Q: The target is the rod shape-determining protein RodA from Neisseriaceae, with this sequence: MQFQEHSQTGGWEVETDGEGRLKINGRVFESAVCLAGGACRPAAERTPQDLSPASFEALPAEGARPEVVIVGTGAKQQFLHPRLNAALAAHGIGIEYMSTAAACRTLMMLQSEGREVWAWLWPSEKAV

The starting minibinder is: SLSEEKKERILELAREFVEELFELMGVKDEEEKEKLIERSARHFILIQDREASLGLFRIGFGRFNPGFSKYDELLEKAVDKLMEVANQ

The predicted pose of the binder on its target:
Amino acid sequence: MQFQEHSQTGGWEVETDGEGRLKINGRVFESAVCLAGGACRPAAERTPQDLSPASFEALPAEGARPEVVIVGTGAKQQFLHPRLNAALAAHGIGIEYMSTAAACRTLMMLQSEGREVWAWLWPSEKAV
Amino acid sequence: SLSEEKKERILELAREFVEELFELMGVKDEEEKEKLIERSARHFILIQDREASLGLFRIGFGRFNPGFSKYDELLEKAVDKLMEVANQ
């Protein structure tokens, strides 16, 4: 099942609920999502470890390039393969990993400052 | 919600952190220093979460990271002190 939704002015409203699910602009998601270029899509990657340089090349070129990518890795922060960091750095893009709850708050803070931020968010208790 | 007294304390701690970081890194840009002090305090006041604040600090100060453990230690210490004030 695929959902696309354009962000309102000022970016995405994101949070985790009490069961670790994602709530994005009032809609609840039980599977991982990708927030990029004003679109909310199901993440193609099953786990955070499945992220690769190709994950960022497959998205539409429409909209601004991100300054930073935020990855919410679920209930706890996880670190990903160093080659992903290097690939994004070659394009001037930072990447930071954190628990999904922290990622939601970080994403909204950066968006409120007018920064272009992409996010991959995994629910805290579930795989796809 | 934070009292005005706590907000003032947080600003002073943010100043201490950024001044220590700039001294450690040899950065002398006073205008940039003041902007980062204000931004750091504002980010923490609005978010009040250890992990998210660390992420925001890493994003905001990343260009000053020399790859030394002292840098990471400084960021973590700063956020821990800020959390202590918020939780008093």

A: Every structure and binding effect described here is a computational prediction, not a measurement.

Q: With the starting design as the template, would the binder edit L46S be a predicted gain or loss for binding?

A: Neither one. L46, in the binder's second helix, rests against the target's M109, and the smaller, polar serine still reaches that methionine. This contact apparently does not need a large hydrophobic side chain. The template keeps L46.

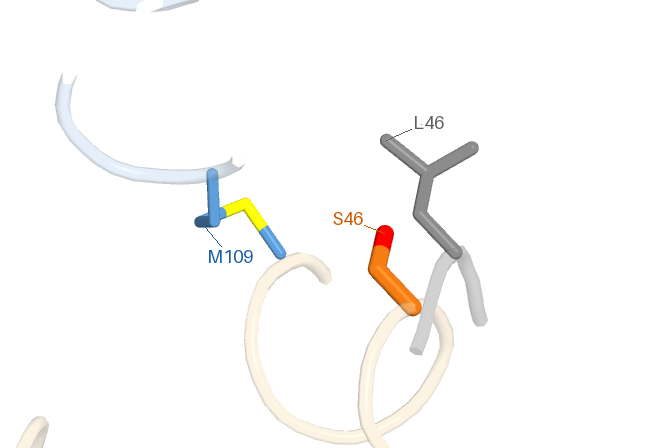
L46S is shown beside the target's M109, with the old side chain gray, the new one orange and target residues blue. Throughout, dashed lines are the polar contacts of just the one model drawn; a bond that most other predictions lack is treated as absent in the text.

Q: Is predicted binding gained or reduced with L56D?

A: Greatly reduced. L56, in the third helix, lies against T106, M109 and L110 on a target helix. With aspartate there, no reliable bound arrangement emerges. The likely reason is that this largely nonpolar patch cannot repay the cost of stripping water from a charged group. L56 stays.

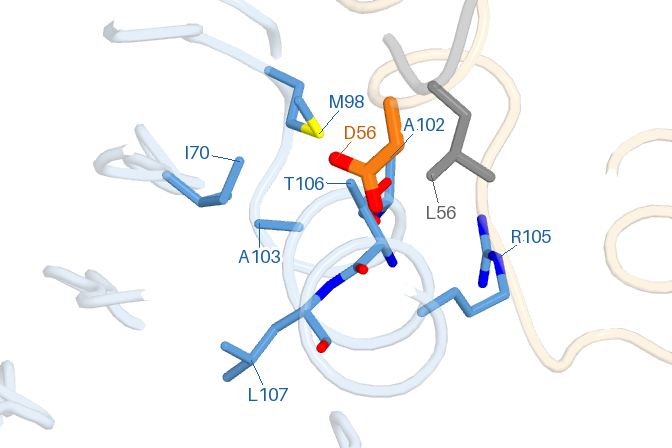
L56D is overlaid on the earlier design's pose, among target residues including M98, A102 and T106.

Q: Does modelled binding survive H43R intact?

A: Yes, and it improves. The second-helix histidine touches the target's M109 and E113 and hydrogen bonds to the glutamate. Arginine keeps touching both and forms a salt bridge with E113. That charge pairing seems to outweigh the drawbacks: the binder's R43 and R63 now sit near the target's positive R115, and the binder's A52 loses contact with the target's A102. H43R joins the template.

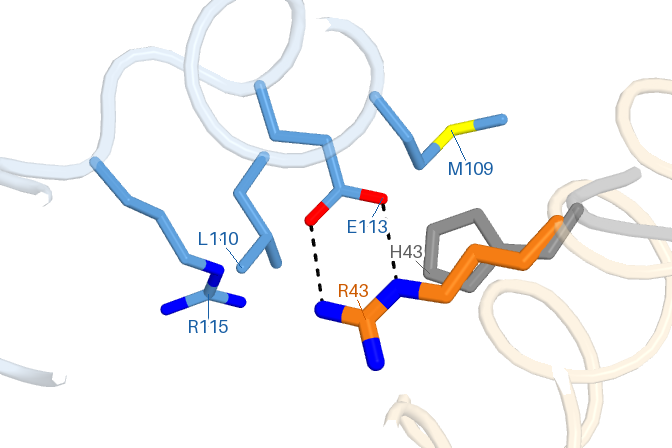
H43R is shown with the target's M109, L110, E113 and R115.

Q: How does the E51S variant compare with the template in expected affinity?

A: It falls far short. E51, in the third helix, fits against the target's M98, S99 and A102 and hydrogen bonds to both the side chain and backbone of S99. Serine only grazes A102, and the binder's R58 also comes away from the target's E96. Serine is probably too short to anchor this part of the helix, so E51 stays.

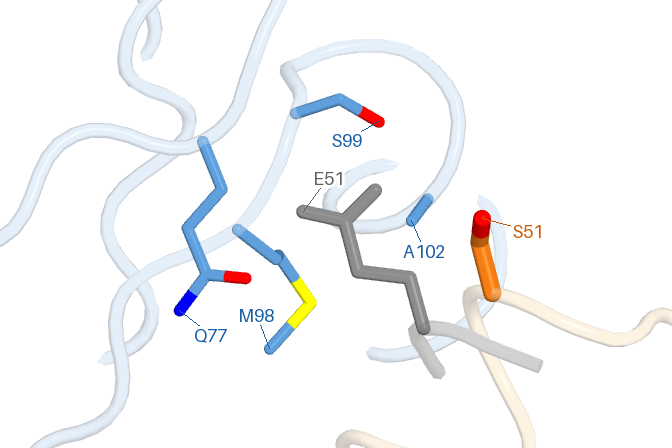
E51S is shown with the target's Q77, M98, S99 and A102.

Q: Is the G62R/Q88E variant predicted to be the better binder?

A: Yes, predicted better. G62, in the third helix, has no lasting contact with the target, whereas arginine lies against the target's G94 and forms a salt bridge with E96. The binder's R63 also no longer sits near the target's R115. Residue 88, at the binder's tail, makes no stable contact in either form. The arginine is the more plausible contributor, though this step does not separate the edits. Both enter the template.

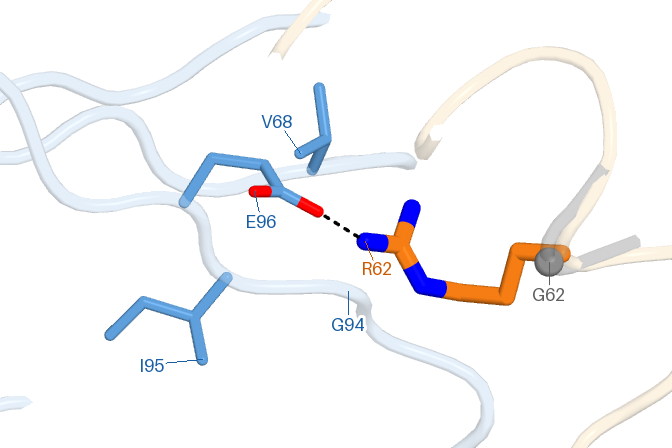
G62R is shown with the target's V68, G94, I95 and E96.

Q: Would R62Q be a gain or a loss in the predictions?

A: A loss. Glutamine only brushes the target's I93 and G94, giving up the arginine's closer fit on G94 and its salt bridge with E96. With E88 still present, this shows that the arginine itself matters, presumably through its reach and positive charge. The template keeps R62.

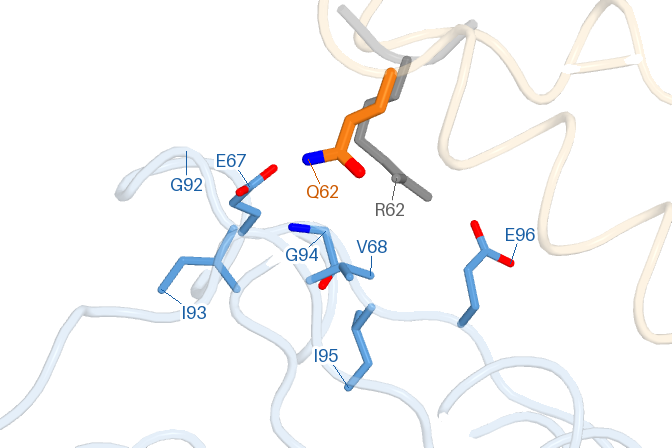
R62Q is shown with target residues including I93, G94 and E96.

Q: Is computed binding gained or reduced with R39Q/R43A/R58A?

A: Sharply reduced, and the binder cannot be placed with confidence. In the template, second-helix R39 is near the target's R115, R43 touches M109 and pairs with E113, and third-helix R58 leans on E96. Removing R39's charge might ease a repulsion, but the alanines take away side chains that meet target glutamates. No single edit can be blamed, and none is kept.

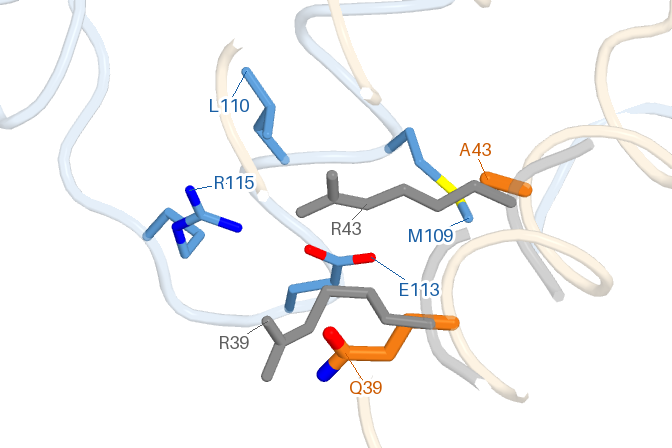
R43A and R39Q are shown with the target's M109, L110, E113 and R115.

Q: Does predicted binding come through E51D intact?

A: No, it weakens. Aspartate keeps the negative charge but is one carbon shorter. It loses the hydrogen bonds to the target's S99 and the contact with A102, and only skims Q77 and M98. Together with the serine result, this suggests that position 51 needs glutamate's length to place its carboxylate at S99. E51 remains.

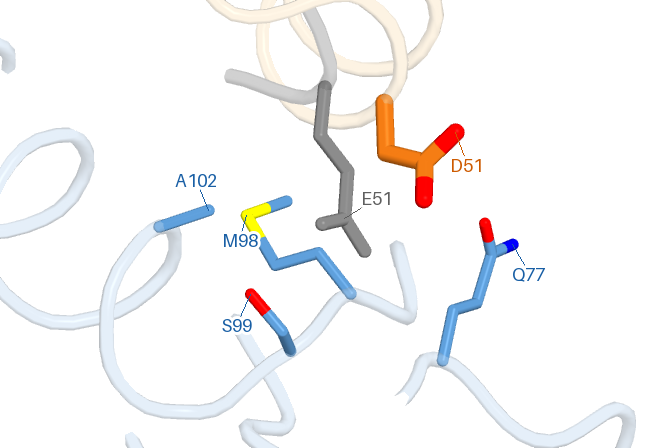
E51D is shown with the target's Q77, M98, S99 and A102.

Q: How does L56F/R62K compare with the template in modelled affinity?

A: It falls well below it. Phenylalanine is hydrophobic, yet it holds none of leucine's contacts with the target's T106, M109 and L110, perhaps because its rigid ring fits poorly. Lysine at 62 preserves the salt bridge with the target's E96 but loses the contact with G94. The lost leucine packing looks like the larger cost, although the edits come together here. Neither is carried forward.

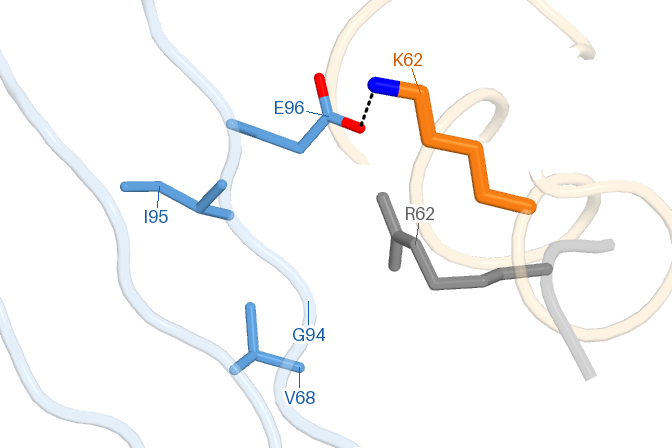
R62K is shown with the target's V68, G94, I95 and E96.

Q: Is D49M/R58T predicted to bind better?

A: No, predicted much worse, with no dependable model of the complex. In the template, D49 sits in the loop between the second and third helices and forms a salt bridge with the target's R105. Methionine cannot supply that charge. Threonine at 58 is short and neutral, a less natural neighbour for the target's E96 than arginine. Either change, or both, could be responsible, and the template stands.

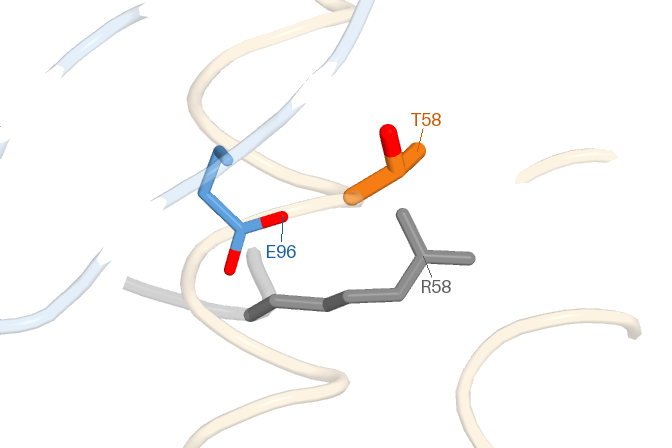
R58T is overlaid on the earlier design's pose, beside the target's E96.

Q: Would I47N be an expected gain or loss for binding?

A: A loss. I47, in the second helix, rests on the target's R105. Asparagine keeps that contact and even adds a hydrogen bond to it, so the contacts alone do not explain the result. An exposed hydrogen bond may be worth less than isoleucine's nonpolar surface against the arginine's carbon chain. I47 stays.

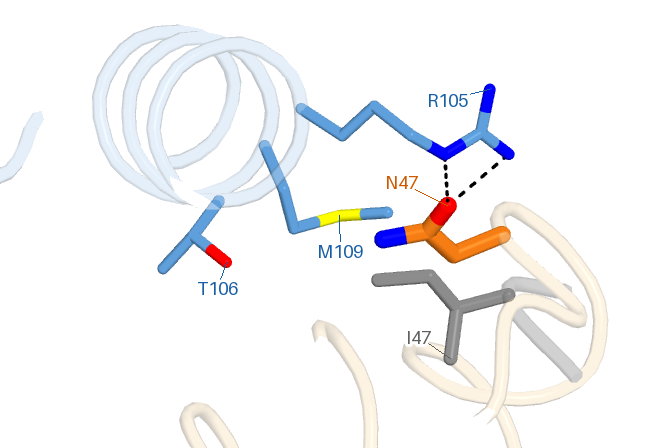
I47N is shown with the target's R105, T106 and M109.

Q: Is binding predicted to be gained or reduced with L56D/R58K?

A: Heavily reduced, and the binder's placement is uncertain. Aspartate again replaces the leucine that covers the target's T106, M109 and L110, while lysine keeps a positive charge at the position facing E96. L56D alone causes a similar collapse on the starting design, so this says little about lysine at 58, except that it brings no rescue. Both edits are dropped.

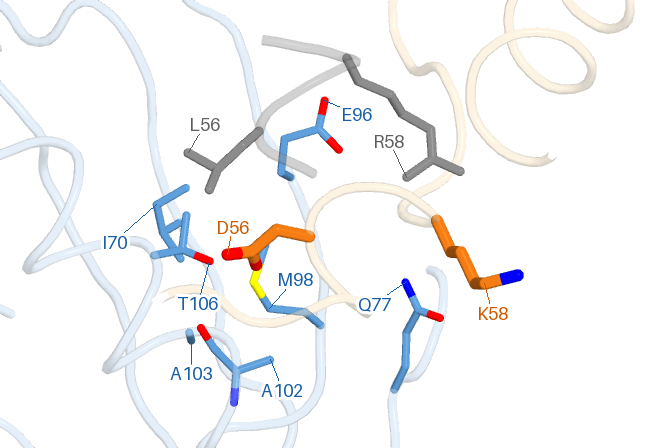
L56D and R58K are overlaid on the earlier design's pose, with target residues including E96, M98, A102 and T106.

Q: Does modelled binding survive R39K/D49L?

A: No, it weakens drastically, and no trustworthy complex is found. Lysine retains the positive charge that R39 holds near the target's R115, while leucine removes the charge that pairs D49 with the target's R105. The lost salt bridge is the likelier cause, in line with the D49M variant, but neither replacement of D49 appears on its own. The template is unchanged.

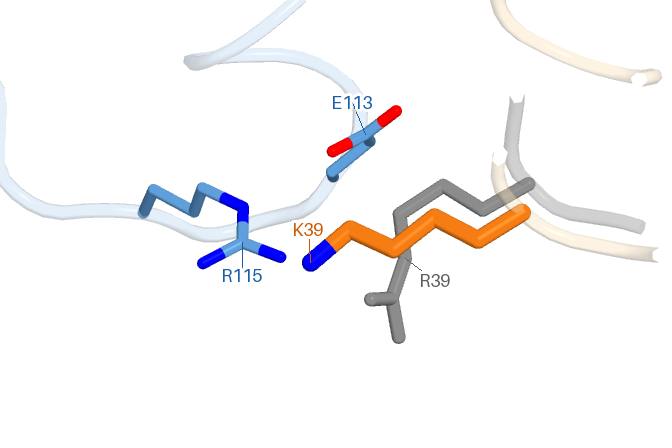
R39K is overlaid on the earlier design's pose, with the target's E113 and R115.

Q: How does R43H compare with the template in predicted affinity?

A: It falls short. Histidine still touches the target's M109 and hydrogen bonds to E113, but the salt bridge is gone, and the binder's I47 shifts from the target's R105 to M109. The reversal supports the idea that a full positive charge beside E113 is worth having, even with R115 nearby. R43 stays.

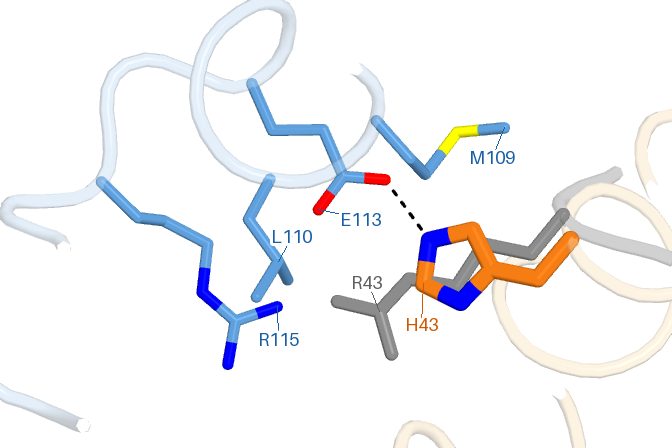
R43H is shown with the target's M109, L110, E113 and R115.

Q: Is R43L/L46Y/E51D the better binder in the predictions?

A: No, predicted far worse. Leucine at 43 keeps contact with the target's M109 but cannot pair with E113. Tyrosine at 46 spreads from M109 onto R105, and aspartate at 51 settles against Q77, away from M98, S99 and A102. Other binder residues suffer too: R42 loses its salt bridge with E113, I47 leaves R105, and L56 leaves M109. E51D is already harmful alone, but the shares of the other edits are unknown. None is kept.

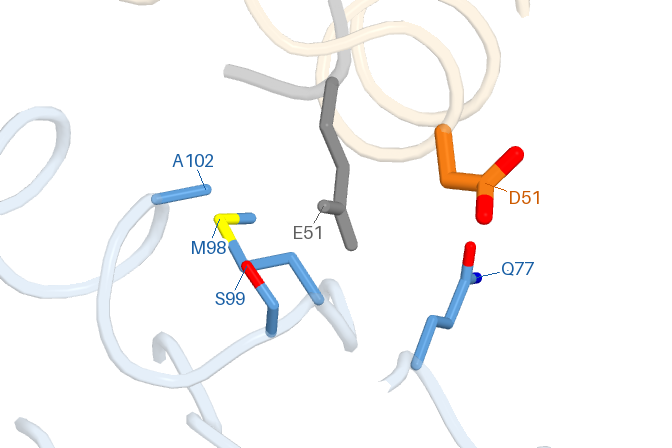
E51D is shown with the target's Q77, M98, S99 and A102.

Q: Would L21M/G55A/G67D be a computed gain or loss for binding?

A: A gain. G55, in the third helix, only grazes the target's E96 and M98, while alanine's methyl group sits against E96. Alanine also generally stabilizes a helix more than glycine does. Binder positions 21, in the first helix, and 67, in a loop, make no consistent target contact before or after.

The neighbours rearrange as well. The binder's R58 takes over the salt bridge with E96 from R62, which now hydrogen bonds to the backbone of the target's E67, and the binder's I47 adds a contact with M109. G55A offers the most direct explanation, but it is not isolated. All three edits join the template.

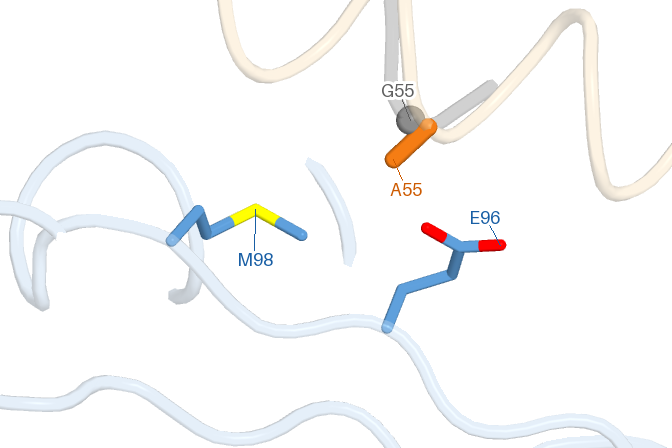
G55A is shown with the target's E96 and M98.

Q: Which design is best overall?

A: The one carrying L21M/H43R/G55A/G62R/G67D/Q88E. It is predicted to bind far better than the starting design, and its interface is modelled with confidence. Its sequence is: SLSEEKKERILELAREFVEEMFELMGVKDEEEKEKLIERSARRFILIQDREASLALFRIGFRRFNPDFSKYDELLEKAVDKLMEVANE

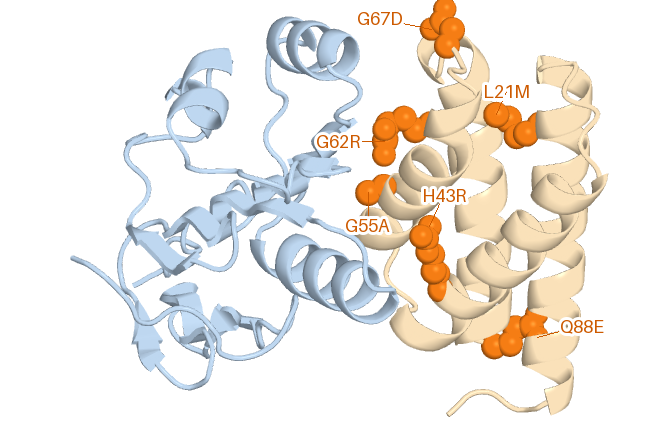
The whole final complex is shown with the target pale blue, the binder pale orange and the side chains that differ from the start as orange spheres.

Q: What does this target want from a binder?

A: The predictions favor a nonpolar centre ringed by well-placed charges. The binder's L56 covers the target's T106, M109 and L110, supported by I47 on R105 and M109, and I59 on V68 and E96. Position 46 tolerates serine as well as leucine.

Around that centre, they favor glutamate at 51 to reach the target's S99, arginine at 43 to join R42 at the target's E113, and arginine at 62 along the target's G94 and E67. D49 paired with the target's R105, and A55 and R58 against its E96, also look worth keeping, though that evidence comes only from combined edits.

The changes to avoid are a negative charge at 56 and probably an aromatic ring there, a shorter side chain at 51, asparagine at 47, and loss of the positive charge at 43 or 62.